Designing a minibinder against a cupin domain

The target is an (S)-ureidoglycine aminohydrolase cupin domain-containing protein, possibly just one domain of it. Its binding site is built mostly from strands and loops, with aromatic side chains lying among polar and acidic ones.

Target sequence: MKISIHKPSEKEIDNKGIRSWPIWTCEASEFDWEYDQLESCLLLDGEVEVISDNELVKFGVGDFVVFPKGLKCRWKVIRPVRKHYSFG

Starting binder, 92 residues: NAELDRMPLDTPEEAVAYIELLRRLLRRGEITREEAIRQVARLMRARGQEVSEEQLPPDPVESHIKMLAIQVAPAAGAGSPVARRVRRMLAQ

Here is the predicted structure of the unmutated complex.
């Protein structure tokens, strides 16, 4: 299971309808998380590190991130997050 | 669900109590996923977020509930009763 990260073009954002997805915000914090569903998200603000078994990823503003279903990880929110998100 | 509909959502303590009941009812099959997503939307709106039920498909409702719990009880430096309740709930 692998986290994917890229910076999408405006065309990709529009084609996927990402800006119509709901918004989630989260203050600086740390928490454990298990993905019952795949999550796709576009970060509008924030700085995050996510660690799973021997993988650490960092992402922030402008990153489109996909977390696979079944991933067990720990989130570290370094700067408060605001993101569009969709499960499934 | 009449009990969820009556619950106040003004404080973090009230919101966590609401989330705990919502999750329990869903896990027991006492409400449908469709009703659970309506209640998720109700809490999101109470927190000032403009959201429609179309943005929140009911199939992943457990994930939405968990995200709301994290948002309601910020964890940094958290010895607070609210933060401990959220951690306990999510560990189950």

The binder lays its fourth helix across target residues Trp24, Phe31, Trp33, Tyr85 and Phe87, while loop residues reach the target stretch from Ser20 to Ile23. All structures and effects described here come from prediction, and none has been measured. Each candidate is made from the best design so far, called the reference, and compared with it. Replacements are always in the binder.

We begin with H64D. Binder His64, in helix 4, hydrogen bonds to target Tyr85 and lies against both Tyr85 and Phe87. The modelled interaction gets far weaker. The binder can no longer be placed reliably, so there are no new contacts to read, but a short, charged carboxylate probably suits these aromatic neighbors badly.

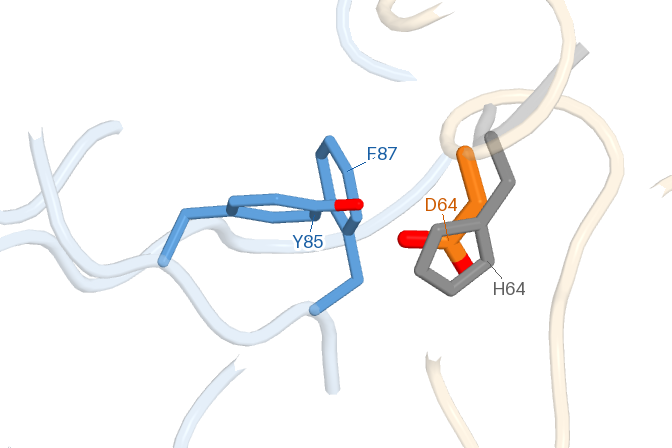
H64D beside target Tyr85 and Phe87, with the old side chain gray, the new one orange and target residues blue. In every panel, a dashed line is a polar contact in that particular model; the description keeps to bonds found in a majority of the models.

I70N replaces a helix 4 isoleucine that rests against target Trp24, Phe31 and Trp33. This is expected to reduce affinity. Asparagine keeps only Phe31, which suggests that a small polar amide cannot fill the hydrophobic space among the three rings.

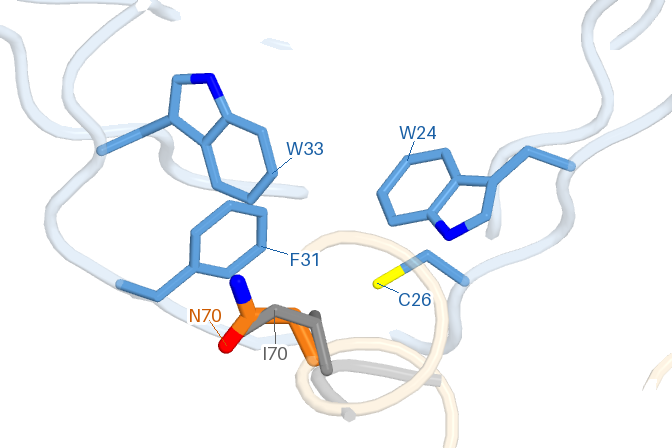
I70N with target Trp24, Phe31 and Trp33.

H64F exchanges the histidine next to target Tyr85 and Phe87 for another aromatic residue. The calculation strongly disfavors it, and no dependable bound arrangement emerges. A ring alone seems insufficient, perhaps because phenylalanine cannot reproduce the hydrogen bond to Tyr85.

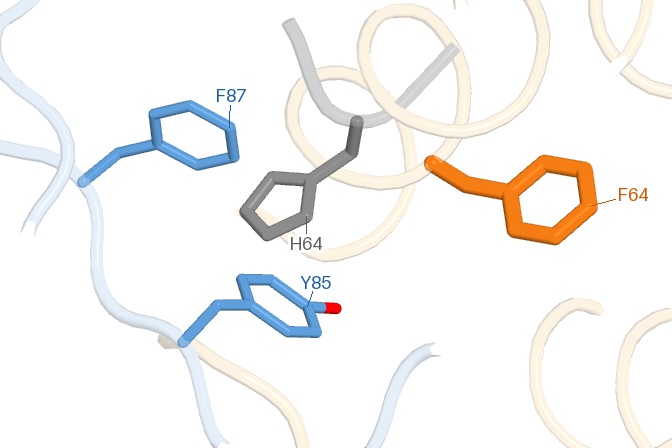
H64F next to target Tyr85 and Phe87.

P60Y alters a loop proline whose only target partner is Phe87. The candidate is a better predicted binder and becomes the reference. Tyrosine retains Phe87 and also reaches target Gln37 and Gly88. Its broader surface probably outweighs the loss of packing between binder Gln49 and target Ile23.

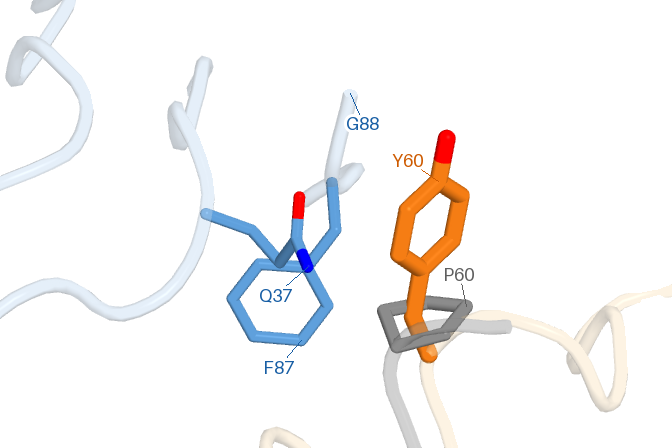
P60Y with target Gln37, Phe87 and Gly88.

Binder Gln55, a loop residue, hydrogen bonds to the backbone of target Ser20. With Q55H, predicted affinity is about the same, and the replacement is not kept. Histidine lies against target Ser20 and Trp21, and binder Gln49 regains its packing with target Ile23, so these contacts may offset the missing bond.

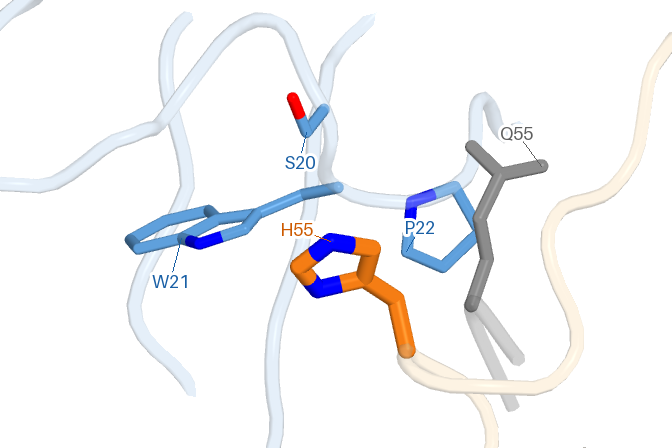
Q55H near target Ser20, Trp21 and Pro22.

I70Y puts tyrosine where isoleucine meets target Trp24, Phe31 and Trp33. The predicted effect is strongly negative. Tyrosine touches Phe31 and Trp33 but loses Trp24, which binder Gln71 now contacts. Since asparagine also loses Trp24, the position appears to need a compact nonpolar shape that fits all three rings.

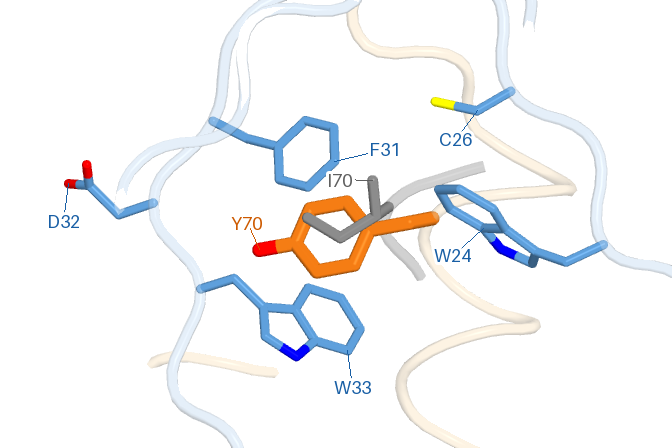
I70Y among target Trp24, Phe31 and Trp33.

In Y60I, isoleucine takes over from the tyrosine spanning target Gln37, Phe87 and Gly88. This candidate is a much poorer predicted binder. Contact with Gln37 and Phe87 survives while Gly88 is lost, and a branched side chain may cover this surface less well than a flat ring.

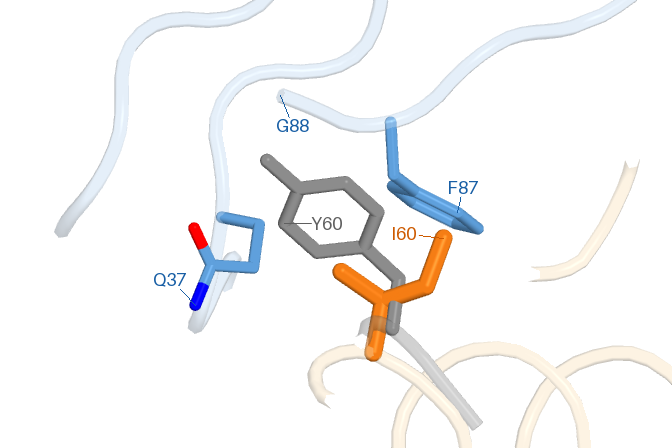
Y60I with target Gln37, Phe87 and Gly88.

Q71E changes a helix 4 glutamine that hydrogen bonds to both the backbone and the side chain of target Thr25. It is expected to enhance affinity, and joins P60Y in the reference. Glutamate keeps the backbone bond and settles against target Trp24 and Thr25. Binder Gln49, Met67 and Ala75 gain packing with target Ile23, Glu39 and Glu27 respectively, while binder Pro74 loses target Ser29. A carboxylate may accept the backbone hydrogen bond more strongly than an amide does.

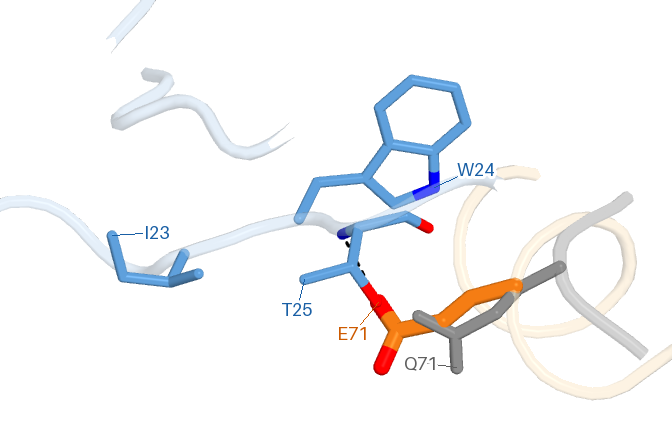
Q71E alongside target Ile23, Trp24 and Thr25.

M67H concerns a central helix 4 methionine, which touches target Trp24, Trp33, Glu39, Tyr85 and Phe87 and hydrogen bonds to Trp24 through its own backbone. The calculation shows no clear preference, so methionine stays. Histidine preserves the backbone bond and the aromatic contacts, and hydrogen bonds to Glu39. That partner may compensate for placing a polar ring in these surroundings.

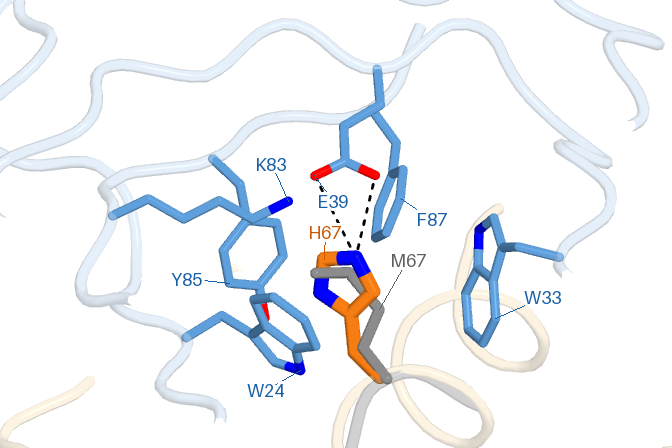
M67H amid target Trp24, Trp33, Glu39, Tyr85 and Phe87.

E71T shortens the side chain that meets target Trp24 and Thr25 and bonds to the Thr25 backbone. The modelled interaction gets weaker. Threonine touches target Trp24 and Cys26 but makes no such bond, probably for lack of reach.

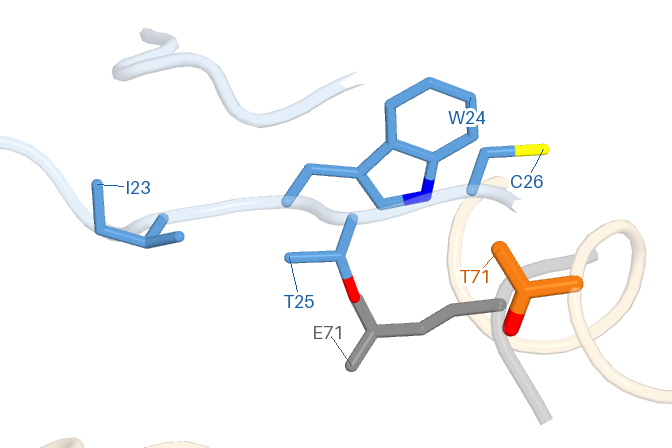
E71T with target Trp24, Thr25 and Cys26.

H64R substitutes arginine for the histidine that bonds to target Tyr85 and adjoins Phe87. A large drop in affinity is expected, and the prediction finds no trustworthy placement for the binder. Arginine can donate hydrogen bonds, so its length or charge is the likelier difficulty.

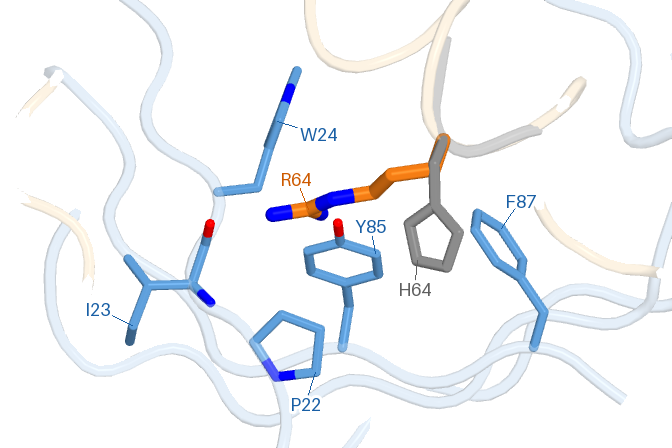
H64R, overlaid on the reference pose, with target Trp24, Tyr85 and Phe87.

Q49M replaces a loop glutamine that lies against target Ile23 and hydrogen bonds to its backbone. It is heavily disfavored by the calculation. Methionine contacts target Trp24 instead, binder Ile70 loses that same residue, and binder Glu71 loses its bond to the target Thr25 backbone. Removing one polar anchor seems to disturb other parts of the interface.

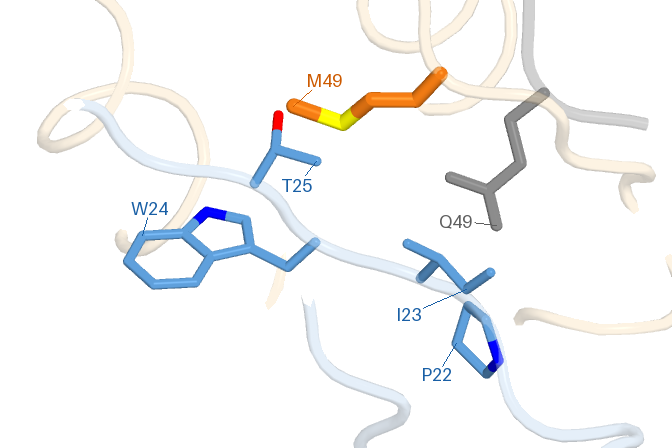
Q49M near target Ile23, Trp24 and Thr25.

Q49Y offers tyrosine in place of the same glutamine and its bond to the target Ile23 backbone. The predicted effect is negative, though less so than with methionine. Tyrosine touches target Ile23 and Trp24 and bonds to the backbone and side chain of Thr25. These bonds may partly repay the loss of both the Ile23 bond and binder Glu71's bond to Thr25.

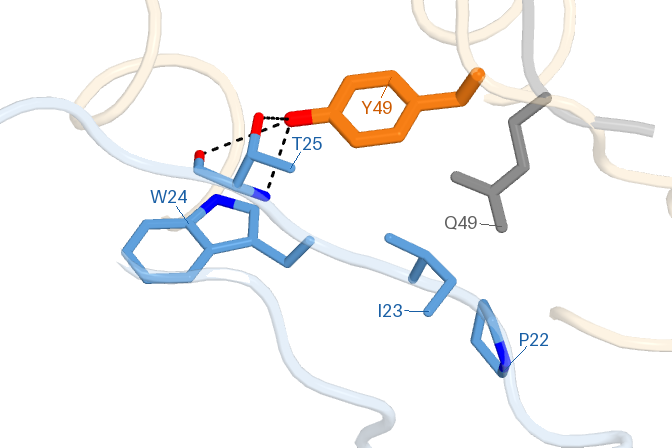
Q49Y near target Ile23, Trp24 and Thr25.

E71F puts a ring where glutamate contacts target Trp24 and bonds to the Thr25 backbone. The result is a far poorer predicted binder. Phenylalanine still touches both residues but cannot form the bond. Taken with threonine, this implies that contact alone is not enough here.

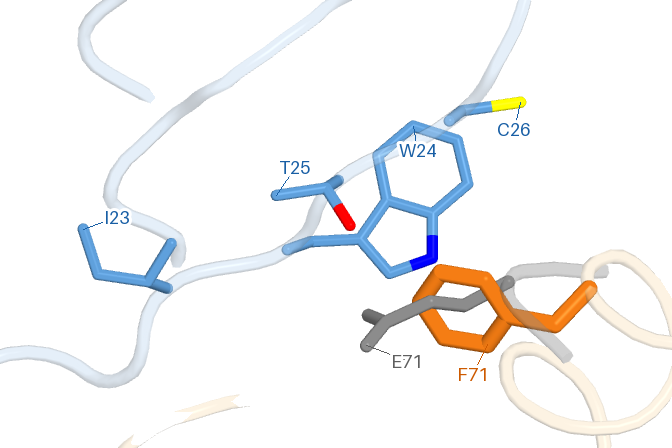
E71F with target Trp24, Thr25 and Cys26.

Y60H gives a smaller ring to the position covering target Gln37, Phe87 and Gly88. The modelled interaction is essentially unchanged, and tyrosine is retained. Histidine contacts Gln37 and Phe87 only, just as isoleucine does, so ring shape probably matters more than reaching Gly88.

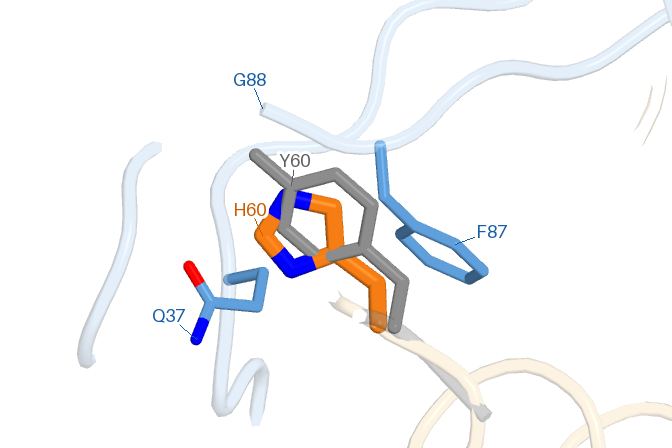
Y60H beside target Gln37, Phe87 and Gly88.

Y60T trades that same tyrosine, with its contacts to target Gln37, Phe87 and Gly88, for a small polar residue. Affinity is expected to fall. Threonine keeps Gln37 and Phe87, and the backbone of binder Asp59 gains a bond to Gln37. The outcome fits a preference for a ring, although the contacts do not explain why isoleucine fares worse still.

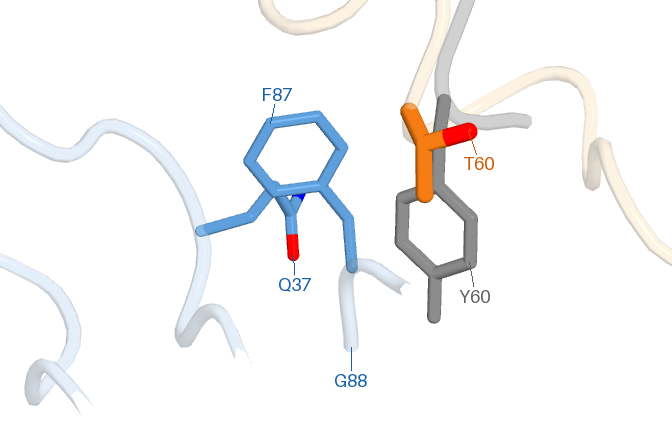
Y60T beside target Gln37, Phe87 and Gly88.

H64V places valine where histidine engages target Tyr85 and Phe87. The modelled interaction becomes much weaker. Valine touches Phe87 but loses Tyr85 entirely. Together with aspartate, phenylalanine and arginine, it suggests that histidine's combination of a compact ring and a hydrogen bond is what counts.

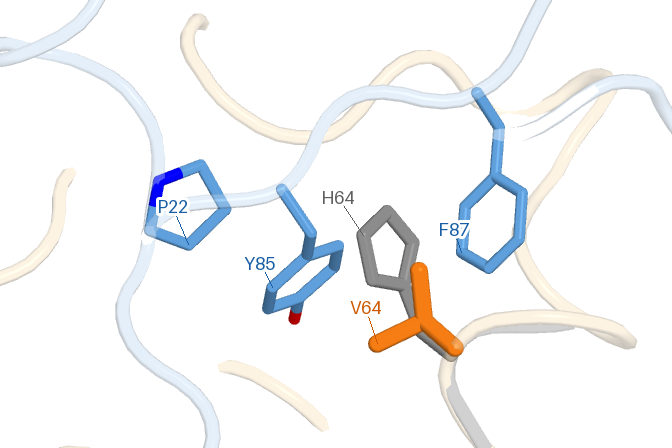
H64V with target Pro22, Tyr85 and Phe87.

P74S replaces a helix 4 proline that has no consistent partner on the target. The calculation favors it, and it enters the reference. Serine meets target Cys26 and Glu27 and hydrogen bonds to the Glu27 backbone, while binder Met67 and Ala75 lose target Glu39 and Glu27 respectively. The new bond is a plausible cause, and removing proline from a helix may also help.

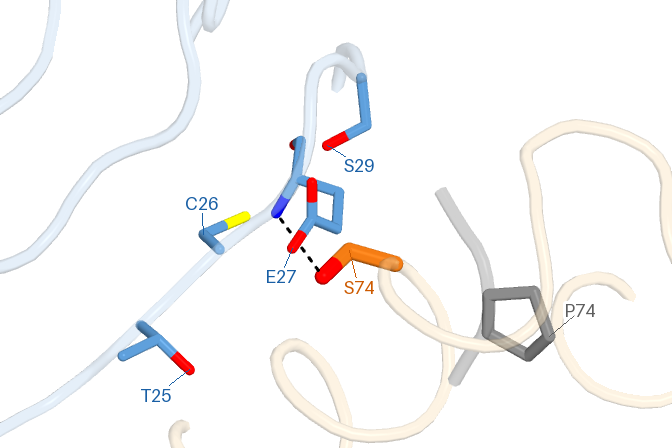
P74S near target Cys26, Glu27 and Ser29.

S63K lengthens a small helix 4 residue that sits against target Phe87. This is expected to reduce affinity sharply. Lysine keeps Phe87, bonds to the target Glu34 backbone and forms a salt bridge with target Asp36, while binder Tyr60 loses target Gly88. These contacts do not explain the drop. Crowding or repulsion near binder Lys66, which already uses Glu34 and Asp36, is one possibility.

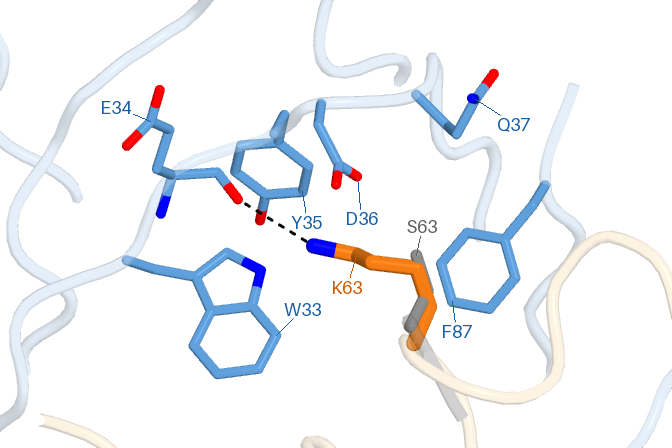
S63K with target Glu34, Asp36 and Phe87.

The best design overall carries P60Y/Q71E/P74S. It is a far better predicted binder than the starting design, and its interface is modelled with confidence.

Final sequence: NAELDRMPLDTPEEAVAYIELLRRLLRRGEITREEAIRQVARLMRARGQEVSEEQLPPDYVESHIKMLAIEVASAAGAGSPVARRVRRMLAQ

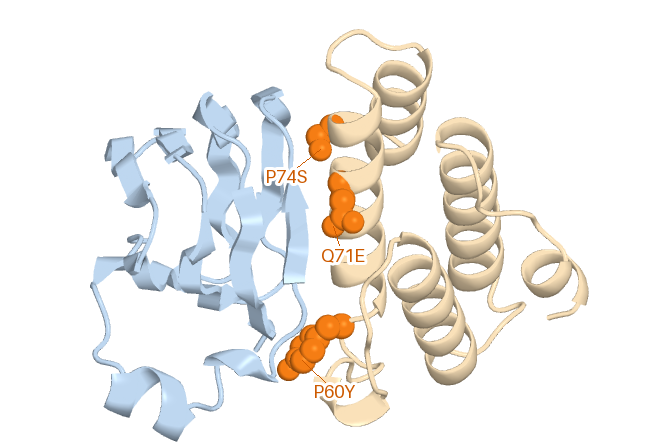
The final complex, with the target pale blue, the binder pale orange and the P60Y/Q71E/P74S side chains as orange spheres.

For this target, the predictions favor a helix fitted closely to the aromatic surface. That means histidine at binder position 64 for target Tyr85 and Phe87, isoleucine at 70 for target Trp24, Phe31 and Trp33, and methionine or histidine at 67 between them. Loop position 60 does best with a flat ring, either tyrosine or histidine.

Around that core, they favor hydrogen bonds to the target backbone, from binder Gln49 to target Ile23, Glu71 to Thr25 and Ser74 to Glu27. Binder position 55 accepts glutamine or histidine, and Lys66 supplies a salt bridge whose importance is untested. The predictions argue against replacing His64, and against asparagine or tyrosine at 70, isoleucine or threonine at 60, lysine at 63, and side chains that give up the existing backbone bonds at 49 or 71.